Mutating a minibinder against FMN-dependent NADH:quinone oxidoreductase

Target, FMN-dependent NADH:quinone oxidoreductase: MNKTLVINAHPKIDDSSSASLQVFNCFLKAYKELIPDSEAIEQINLYSDEVPMVDKTVLSAWEKQRKEQELTREEKKVNDRMSEILQQFKRANTYVIVLPLHNFNIPSKLKDYMDNIMIARETFKYTENGSVGLLNDGRRMLVIQASGSIYTNNDWYTEVEYSHKYLKSMFNFLGIEDYQIIRAQGTAILEPNEVLQKAFKEAEEAASRLAAQEKILF

Starting minibinder: MKSKLFEFKHGGFVFLTYLEKEKDPDGEDYYELELYSYRENEKGKLKFISKAVIPIDTKEELKKYVKRVSKEFTEVDESEVNFEDIN

Here is the predicted structure of the unmutated complex.
């Protein structure tokens, strides 16, 4: 059974005025119409659900696990939640990340999320020749990003679109080669309805591609 | 060496599938299916969208796969697939 995981990295969660969330809702509506009713769509909201950050408690838990020492109750609680997040990620084969671009990069809780899923022996492994990804089974990644500026003019903004560069590189590293980005960009520069209508069309096309491709792959 | 399995248009997209024969560390054969997806514009020009790679362990599983895809998409005719290039 195909499983889709929505990773909502928008700090406002469900704000109807947010460009990235509007484009995501357009995608989701089209996608649900095209996939079988039996297919699961799971969602994690990074700014309302518990997403542990790597802090002293987490570092202590990891060290104790390596030394086969007993965890405190607090350490066990955070470790169990991190494991839940990792397993939710691993059991999906289609991912949709929704984010506003903040300061040329991803929102901070999305970085926390990435730290929860980039786990040695689970999503990548060390080899004699460096690290290699373990998710080499045809998984697909869709990123829906909104930004005030335009990042596709092959100028300085393109060079510093670190959100896209980071996400693409890290998911490719994990073995997820099917990566697509929808950019609702230029909301501070261009006519907002033109930005949204273009992105809505892209979202509908992405839903159609993913649904058709699913039947080819799975 | 890549062998083309099928190519078809569906819903404004062009799908190309290739099969590549590979060897695991023990020297046993396995296959990787590569799916390329393109958007076709009004003038027939193709824009690359994505590539997906999945393993197919056996020739029998490959035949089942092709039969399934041809049932899902009328644009795919399993009789046109050249299984000889897979060996």
């Amino acid at each position: 059974m195909n499983k889709t995981l929505v990773i909502n990295a928008h700090p406002k969660i469900d704000d109807s005025s947010s460009a990235s969330l509007q484009v995501f809702n357009c995608f989701l509506k089209a996608y649900k119409e095209l996939i079988p009713d039996s297919e699961a769509i799971e969602q994690i909201n990074l700014y309302s659900d518990e997403v542990p950050m790597v802090d002293k408690t987490v570092l202590s838990a990891w060290e104790k696990q390596r030394k086969e020492q007993e965890l405190t109750r607090e350490e066990k609680k955070v470790n169990d939640r991190m494991s839940e997040i990792l397993q939710q990620f691993k059991r999906a084969n289609t991912y949709v990340i929704v984010l506003p671009l903040h300061n040329f990069n991803i929102p901070s809780k999305l970085k926390d999320y990435m730290d929860n899923i980039m786990i040695a022996r689970e999503t990548f492994k060390y080899t004699e020749n460096g690290s290699v990804g373990l998710l080499n089974d045809g998984r697909r990644m869709l990123v829906i990003q909104a930004s005030g500026s335009i990042y596709t003019n092959n100028d300085w903004y393109t060079e510093v679109e670190y959100s896209h560069k980071y996400l693409k590189s890290m998911f490719n590293f994990l073995g997820i080669e099917d990566y697509q980005i929808i950019r609702a960009q230029g909301t501070a520069i261009l006519e907002p309805n033109e930005v949204l209508q273009k992105a809505f069309k892209e979202a509908e096309e992405a839903a159609s591609r993913l649904a058709a491709q699913e039947k080819i792959l799975f | 060496m890549k062998s083309k399995l099928f190519e078809f248009k569906h819903g404004g997209f062009v799908f190309l599938t290739y099969l590549e024969k590979e060897k695991d560390p023990d020297g046993e054969d396995y296959y990787e299916l590569e799916l390329y997806s393109y958007r076709e514009n009004e003038k027939g020009k193709l824009k690359f969208i994505s590539k997906a790679v999945i393993p197919i362990d056996t020739k029998e599983e490959l035949k089942k796969y092709v039969k399934r895809v041809s049932k899902e998409f009328t644009e795919v005719d399993e009789s046109e697939v050249n299984f000889e290039d897979i060996n």

All structures and binding effects described here are computed predictions, not measurements.

The first round puts methionine in place of the binder's Phe8, a first-strand residue resting against the target's Ile216. Computed binding falls sharply from that of the reference, the best design so far and the base for each round. The model finds no dependable bound arrangement, perhaps because a flexible chain covers isoleucine less well than a broad ring. Phe8 stays.

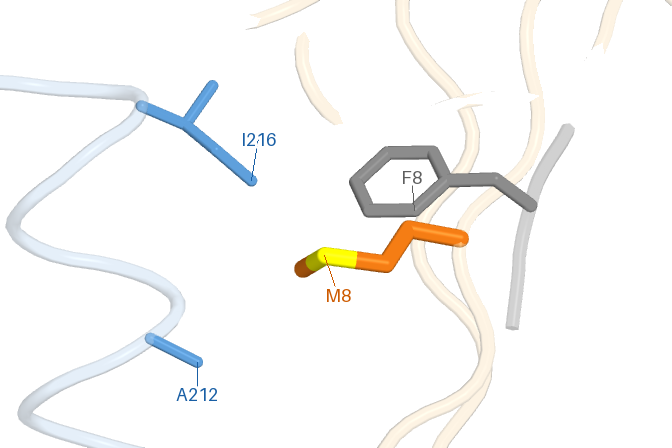
Methionine in place of Phe8 near the target's Ala212 and Ile216, with the old side chain gray, the new one orange and target residues blue. The close-ups each come from a single predicted structure, whose polar contacts are dashed; some don't hold up in repeat predictions, and the text doesn't count them.

Next comes phenylalanine in place of Tyr65, a helix residue that lies against the target's Ile216 and hydrogen-bonds to its backbone. The variant is far less likely to bind, by the model, and is dropped. Its placement is uncertain; the starting interface may be too marginal to spare the hydroxyl.

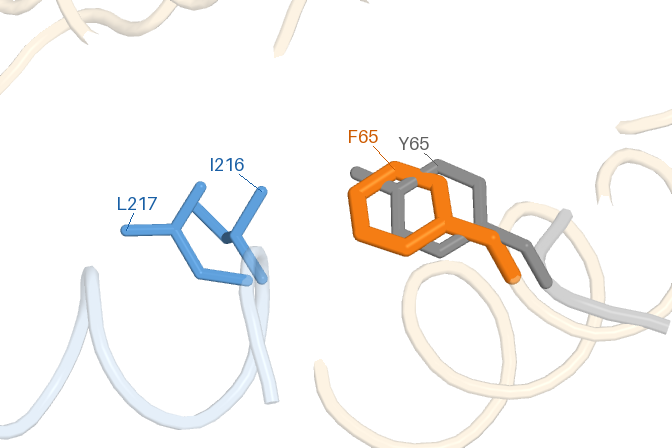
Phenylalanine in place of Tyr65, overlaid on the reference pose, by the target's Ile216 and Leu217.

The third round tries serine in place of Ala52, which touches the target's Leu217 from the binder's fourth strand. This is predicted to boost binding, and the variant becomes the reference. Serine keeps the leucine contact and adds a hydrogen bond to the target's Asp178. A small hydroxyl seems well suited to a spot between a nonpolar side chain and an acid.

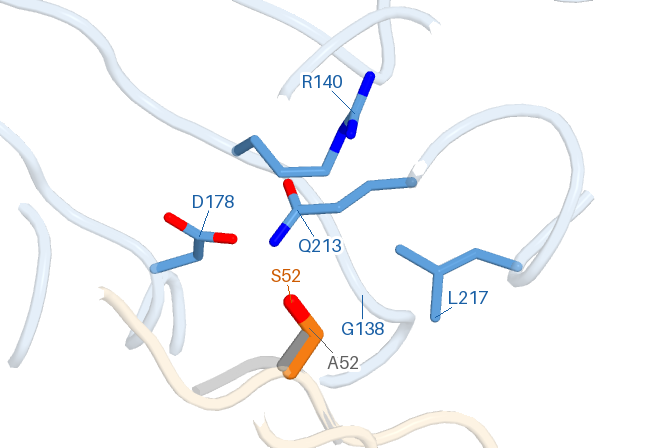
Serine in place of Ala52, with the target's Asp178 and Leu217.

Lysine in place of that Ser52 is then paired with alanine in place of Pro55, which only grazes the target's Asn136 and Asp137. Computed binding goes down steeply, and both are discarded. No clear complex emerges. Lysine may be too long for the space serine fills beside Asp178 and Leu217, though its effect cannot be separated from alanine's.

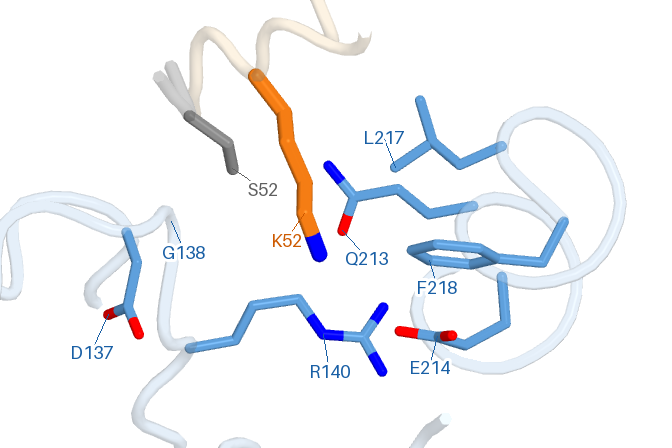
Lysine in place of Ser52, near the target's Arg140, Gln213 and Leu217.

Round five combines serine in place of Ile54, which contacts the target's Leu217, with asparagine in place of Glu72, a helix residue brushing the target's Lys215. The pair is predicted to diminish binding greatly and is set aside. The model cannot place this binder reliably. Serine may be too short to reach Leu217, but either mutation could be responsible.

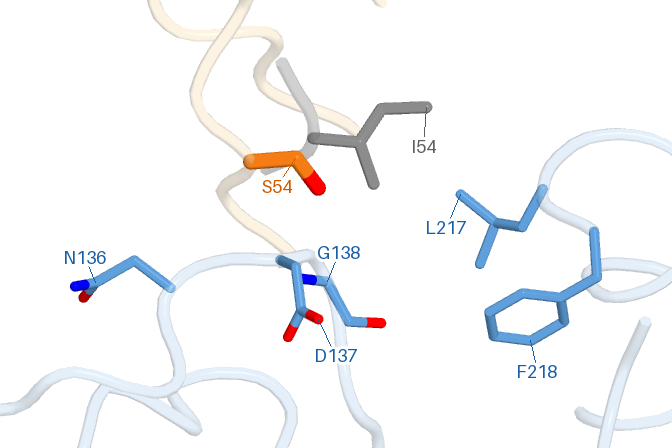
Serine in place of Ile54, near the target's Asp137 and Leu217.

The sixth round returns to the ring beside the target's Ile216, with leucine in place of Phe8. Binding becomes much less likely, by the model, and no convincing pose remains. With methionine and leucine both falling short, the position appears to need phenylalanine's size or flatness as well as its nonpolar character.

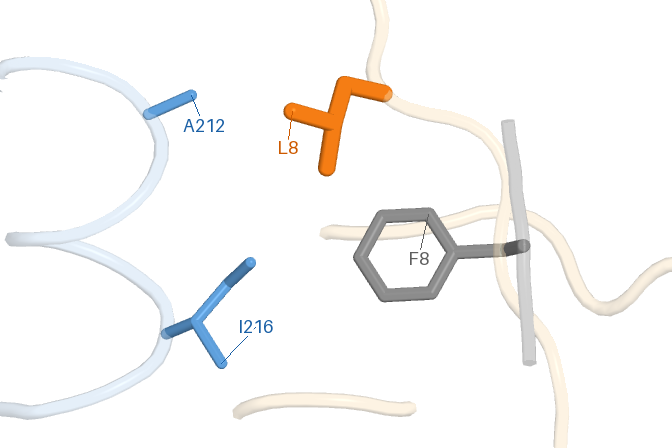
Leucine in place of Phe8, overlaid on the reference pose, by the target's Ala212 and Ile216.

Alanine in place of Ser50 comes next, with tyrosine in place of Arg68. The serine hydrogen-bonds to the target's Asp178, Arg209 and Gln213; the arginine bonds to the backbone of its Lys215 and Ile216 and touches Phe218. Computed binding drops far below the reference, which stands. The pose is unresolved. Alanine has no hydroxyl to serve three polar partners, a plausible cost, though tyrosine may contribute too.

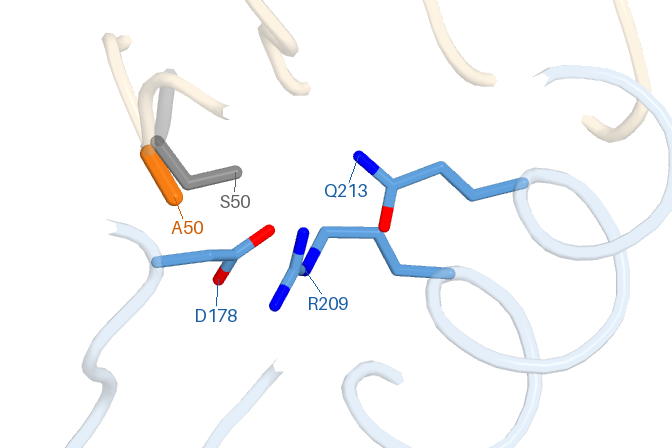
Alanine in place of Ser50, with the target's Asp178, Arg209 and Gln213.

Round eight puts lysine in place of Phe6, which has no lasting target contact, and valine in place of Phe15, a second-strand residue lying on the target's Ala212 and Ile216. A large loss of binding is predicted, so neither is kept. No trustworthy complex forms in the model. Valine may leave the nonpolar patch uncovered, while lysine could disturb the binder's own packing.

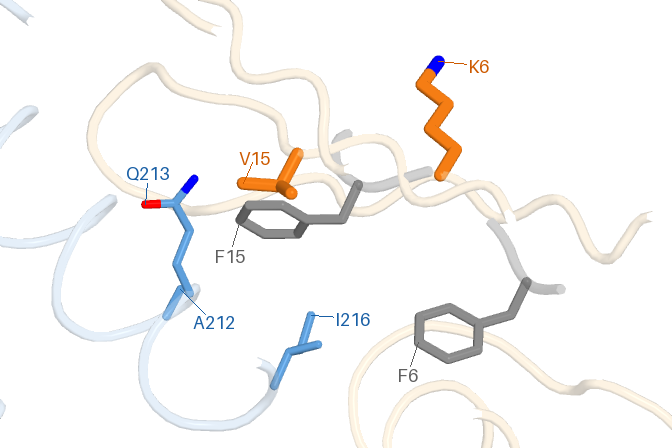
Valine in place of Phe15 and lysine in place of Phe6, near the target's Ala212, Gln213 and Ile216.

Leucine in place of Phe15 then probes the same contact with Ala212 and Ile216 alone. This variant is also far less likely to bind, by the model, and is rejected. It has no settled position on the target. Because the mutation is single, it points to the ring itself, which probably spans a gap that smaller side chains cannot.

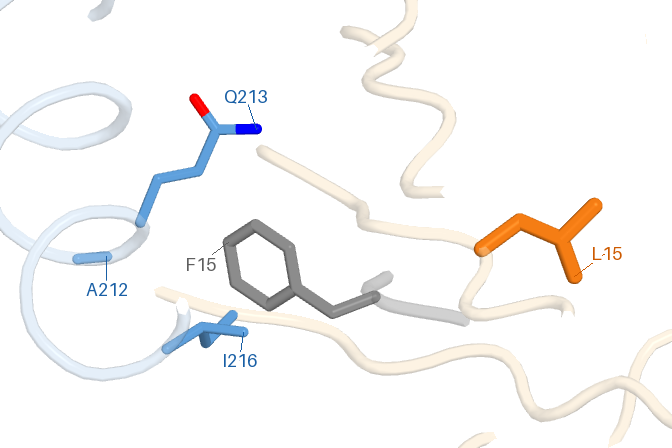
Leucine in place of Phe15, near the target's Ala212, Gln213 and Ile216.

Round ten introduces valine in place of both Leu35 and Arg68. From the third strand, the leucine meets the target's Gln213, Ile216 and Leu217, while the arginine reaches its Lys215, Ile216 and Phe218. Computed binding goes down heavily, leaving the reference unchanged. The bound arrangement is again uncertain. Both side chains become shorter, and lost reach at either could explain the result.

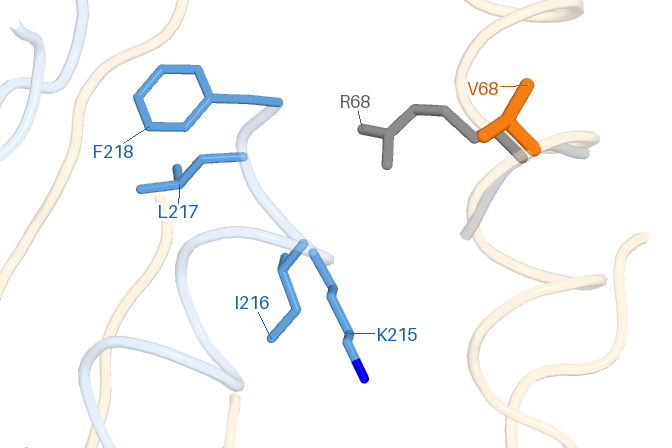
Valine in place of Arg68, overlaid on the reference pose, near the target's Lys215, Ile216 and Phe218.

The next round tries lysine in place of Ile54, next to the target's Leu217, and arginine in place of Glu72, at the fringe of its Lys215. Together they are predicted to boost binding, and both enter the reference. Lys54 lies along the target's Asp137 and Leu217 and hydrogen-bonds to the Leu217 backbone. Arg72 touches Lys215 and bonds to its backbone, while the binder's Arg68 loses its backbone bonds. Long, positive side chains plausibly suit the exposed carbonyls near the target's C-terminus, although the credit cannot be divided.

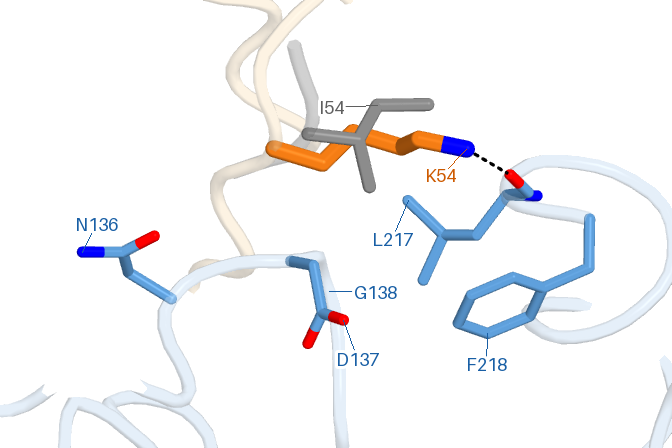
Lysine in place of Ile54, with the target's Asp137, Leu217 and Phe218.

Round twelve puts lysine in place of Glu32, which makes no regular target contact, and threonine in place of Ser50, now bonded to the target's Asp178 and Gln213 and touching Gln180. Computed binding goes up, and both carry forward. Thr50 keeps both hydrogen bonds and recovers the one to the target's Arg209, lost in the previous round. Its branched shape may steady the hydroxyl and the strand. Lys32 still has no steady partner, but an indirect contribution is possible.

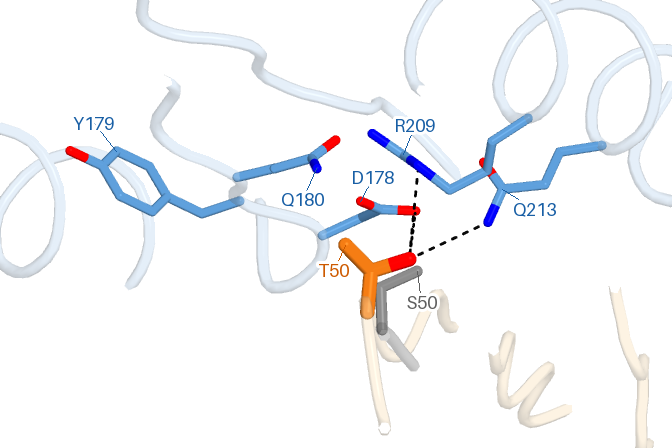
Threonine in place of Ser50, among the target's Asp178, Arg209 and Gln213.

Lysine in place of Pro55, now resting on the target's Asp137, is then combined with phenylalanine in place of Tyr65, which bonds to the target's Ile216 backbone. The variant is more likely to bind, by the model, and becomes the reference. Lys55 forms a backbone-to-backbone hydrogen bond with the target's Asn136, Lys54 gains a bond to the Asp137 backbone, and Phe65 sits against Ile216. Proline lacks an amide hydrogen, so replacing it probably lets the strand pairing extend. The phenylalanine that fared so poorly in round two is tolerated here, perhaps because other contacts now secure the binder.

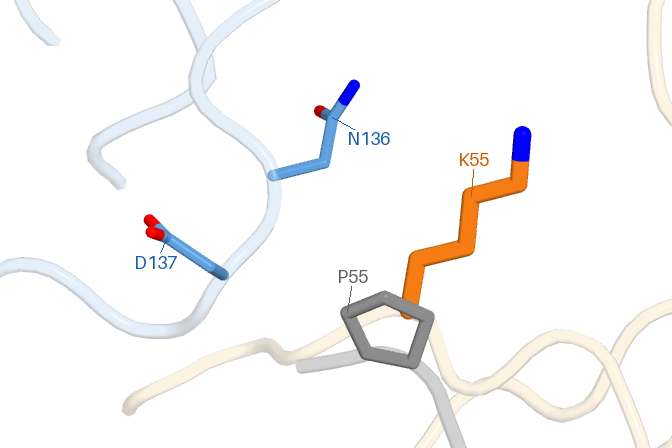
Lysine in place of Pro55, beside the target's Asn136 and Asp137.

Round fourteen tests glutamate in place of Asp26, a loop residue with no persistent target contact. Computed binding is about level, so the reference keeps aspartate. The longer side chain does form a salt bridge with the target's Lys125, but an exposed ion pair on a loop may barely repay its cost in lost hydration and mobility.

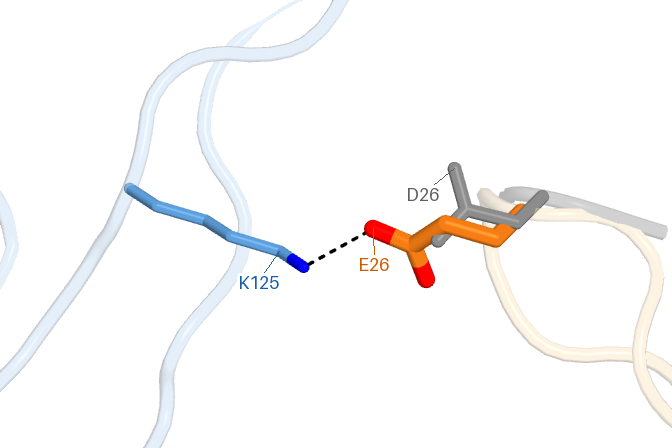
Glutamate in place of Asp26, with the target's Lys125.

Valine then goes in place of both Leu33, which skims the target's Leu217, and Ile49, which leans on its Arg209. Predicted binding hardly moves, and the pair is not adopted. Val49 keeps the arginine contact, while Val33 has no steady partner. The binder's Arg68 gains a bond to the Leu217 backbone as Phe65 leaves Ile216, so small gains and losses may cancel.

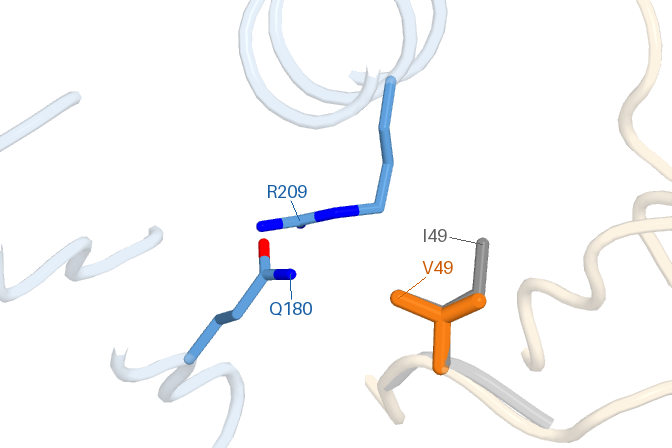
Valine in place of Ile49, near the target's Gln180 and Arg209.

Round sixteen pairs leucine in place of Phe15, over the target's Ala212 and Ile216, with leucine in place of Ile49, beside its Arg209. This is predicted to diminish binding, and neither is retained. Leu15 holds no steady contact and Leu49 only grazes the target. The binder's Phe8 shifts from Ile216 to Arg209, and Phe13 loses the target's Ser208 and Arg209. The aromatic face seems to slip without the ring at 15, in keeping with round nine, though Leu49 may share the blame.

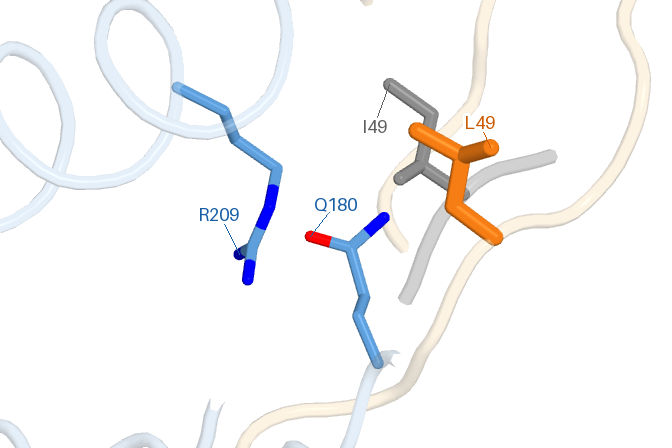
Leucine in place of Ile49, near the target's Gln180 and Arg209.

The best design overall comes from round thirteen and carries Lys32, Thr50, Ser52, Lys54, Lys55, Phe65 and Arg72. It has a confidently modelled interface and is predicted to bind far better than the start.

Final minibinder: MKSKLFEFKHGGFVFLTYLEKEKDPDGEDYYKLELYSYRENEKGKLKFITKSVKKIDTKEELKKFVKRVSKRFTEVDESEVNFEDIN

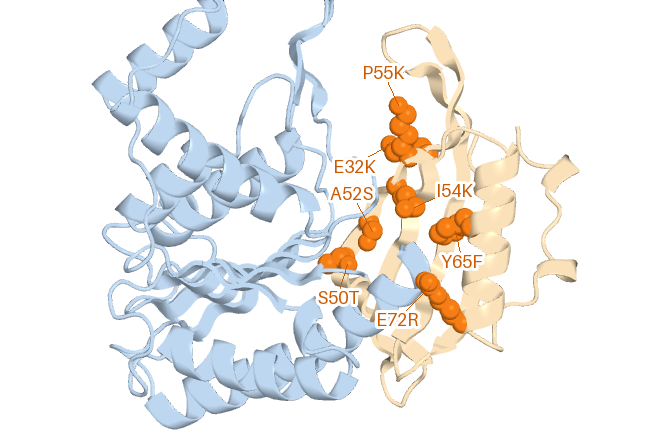
The final complex, with the target pale blue, the binder pale orange and side chains that differ from the start as orange spheres.

The predictions favor a binder that covers the target's C-terminal helix with large nonpolar side chains. Its Ile216 is the focus, surrounded by the binder's Phe8, Phe15, Leu35, Phe65, Val69 and Phe73. The evidence for aromatic rings is strongest at 8 and 15, where smaller or more flexible replacements are best avoided. Farther along that helix, the binder's Phe13 and Arg39 meet the target's Glu205, though neither is tested.

Alongside, the model favors a strand whose backbone pairs with the target's Asp178, Gly138 and Asn136, with no proline at binder position 55. Small hydroxyl side chains suit positions 50 and 52, facing the target's Asp178, and long, positive ones at 54 and 72 suit the carbonyls near its C-terminus. Paired mutations that remove those hydroxyls or shorten positions 35, 54 or 68 score poorly in the predictions, while an extra salt bridge at the edge brings no evident gain.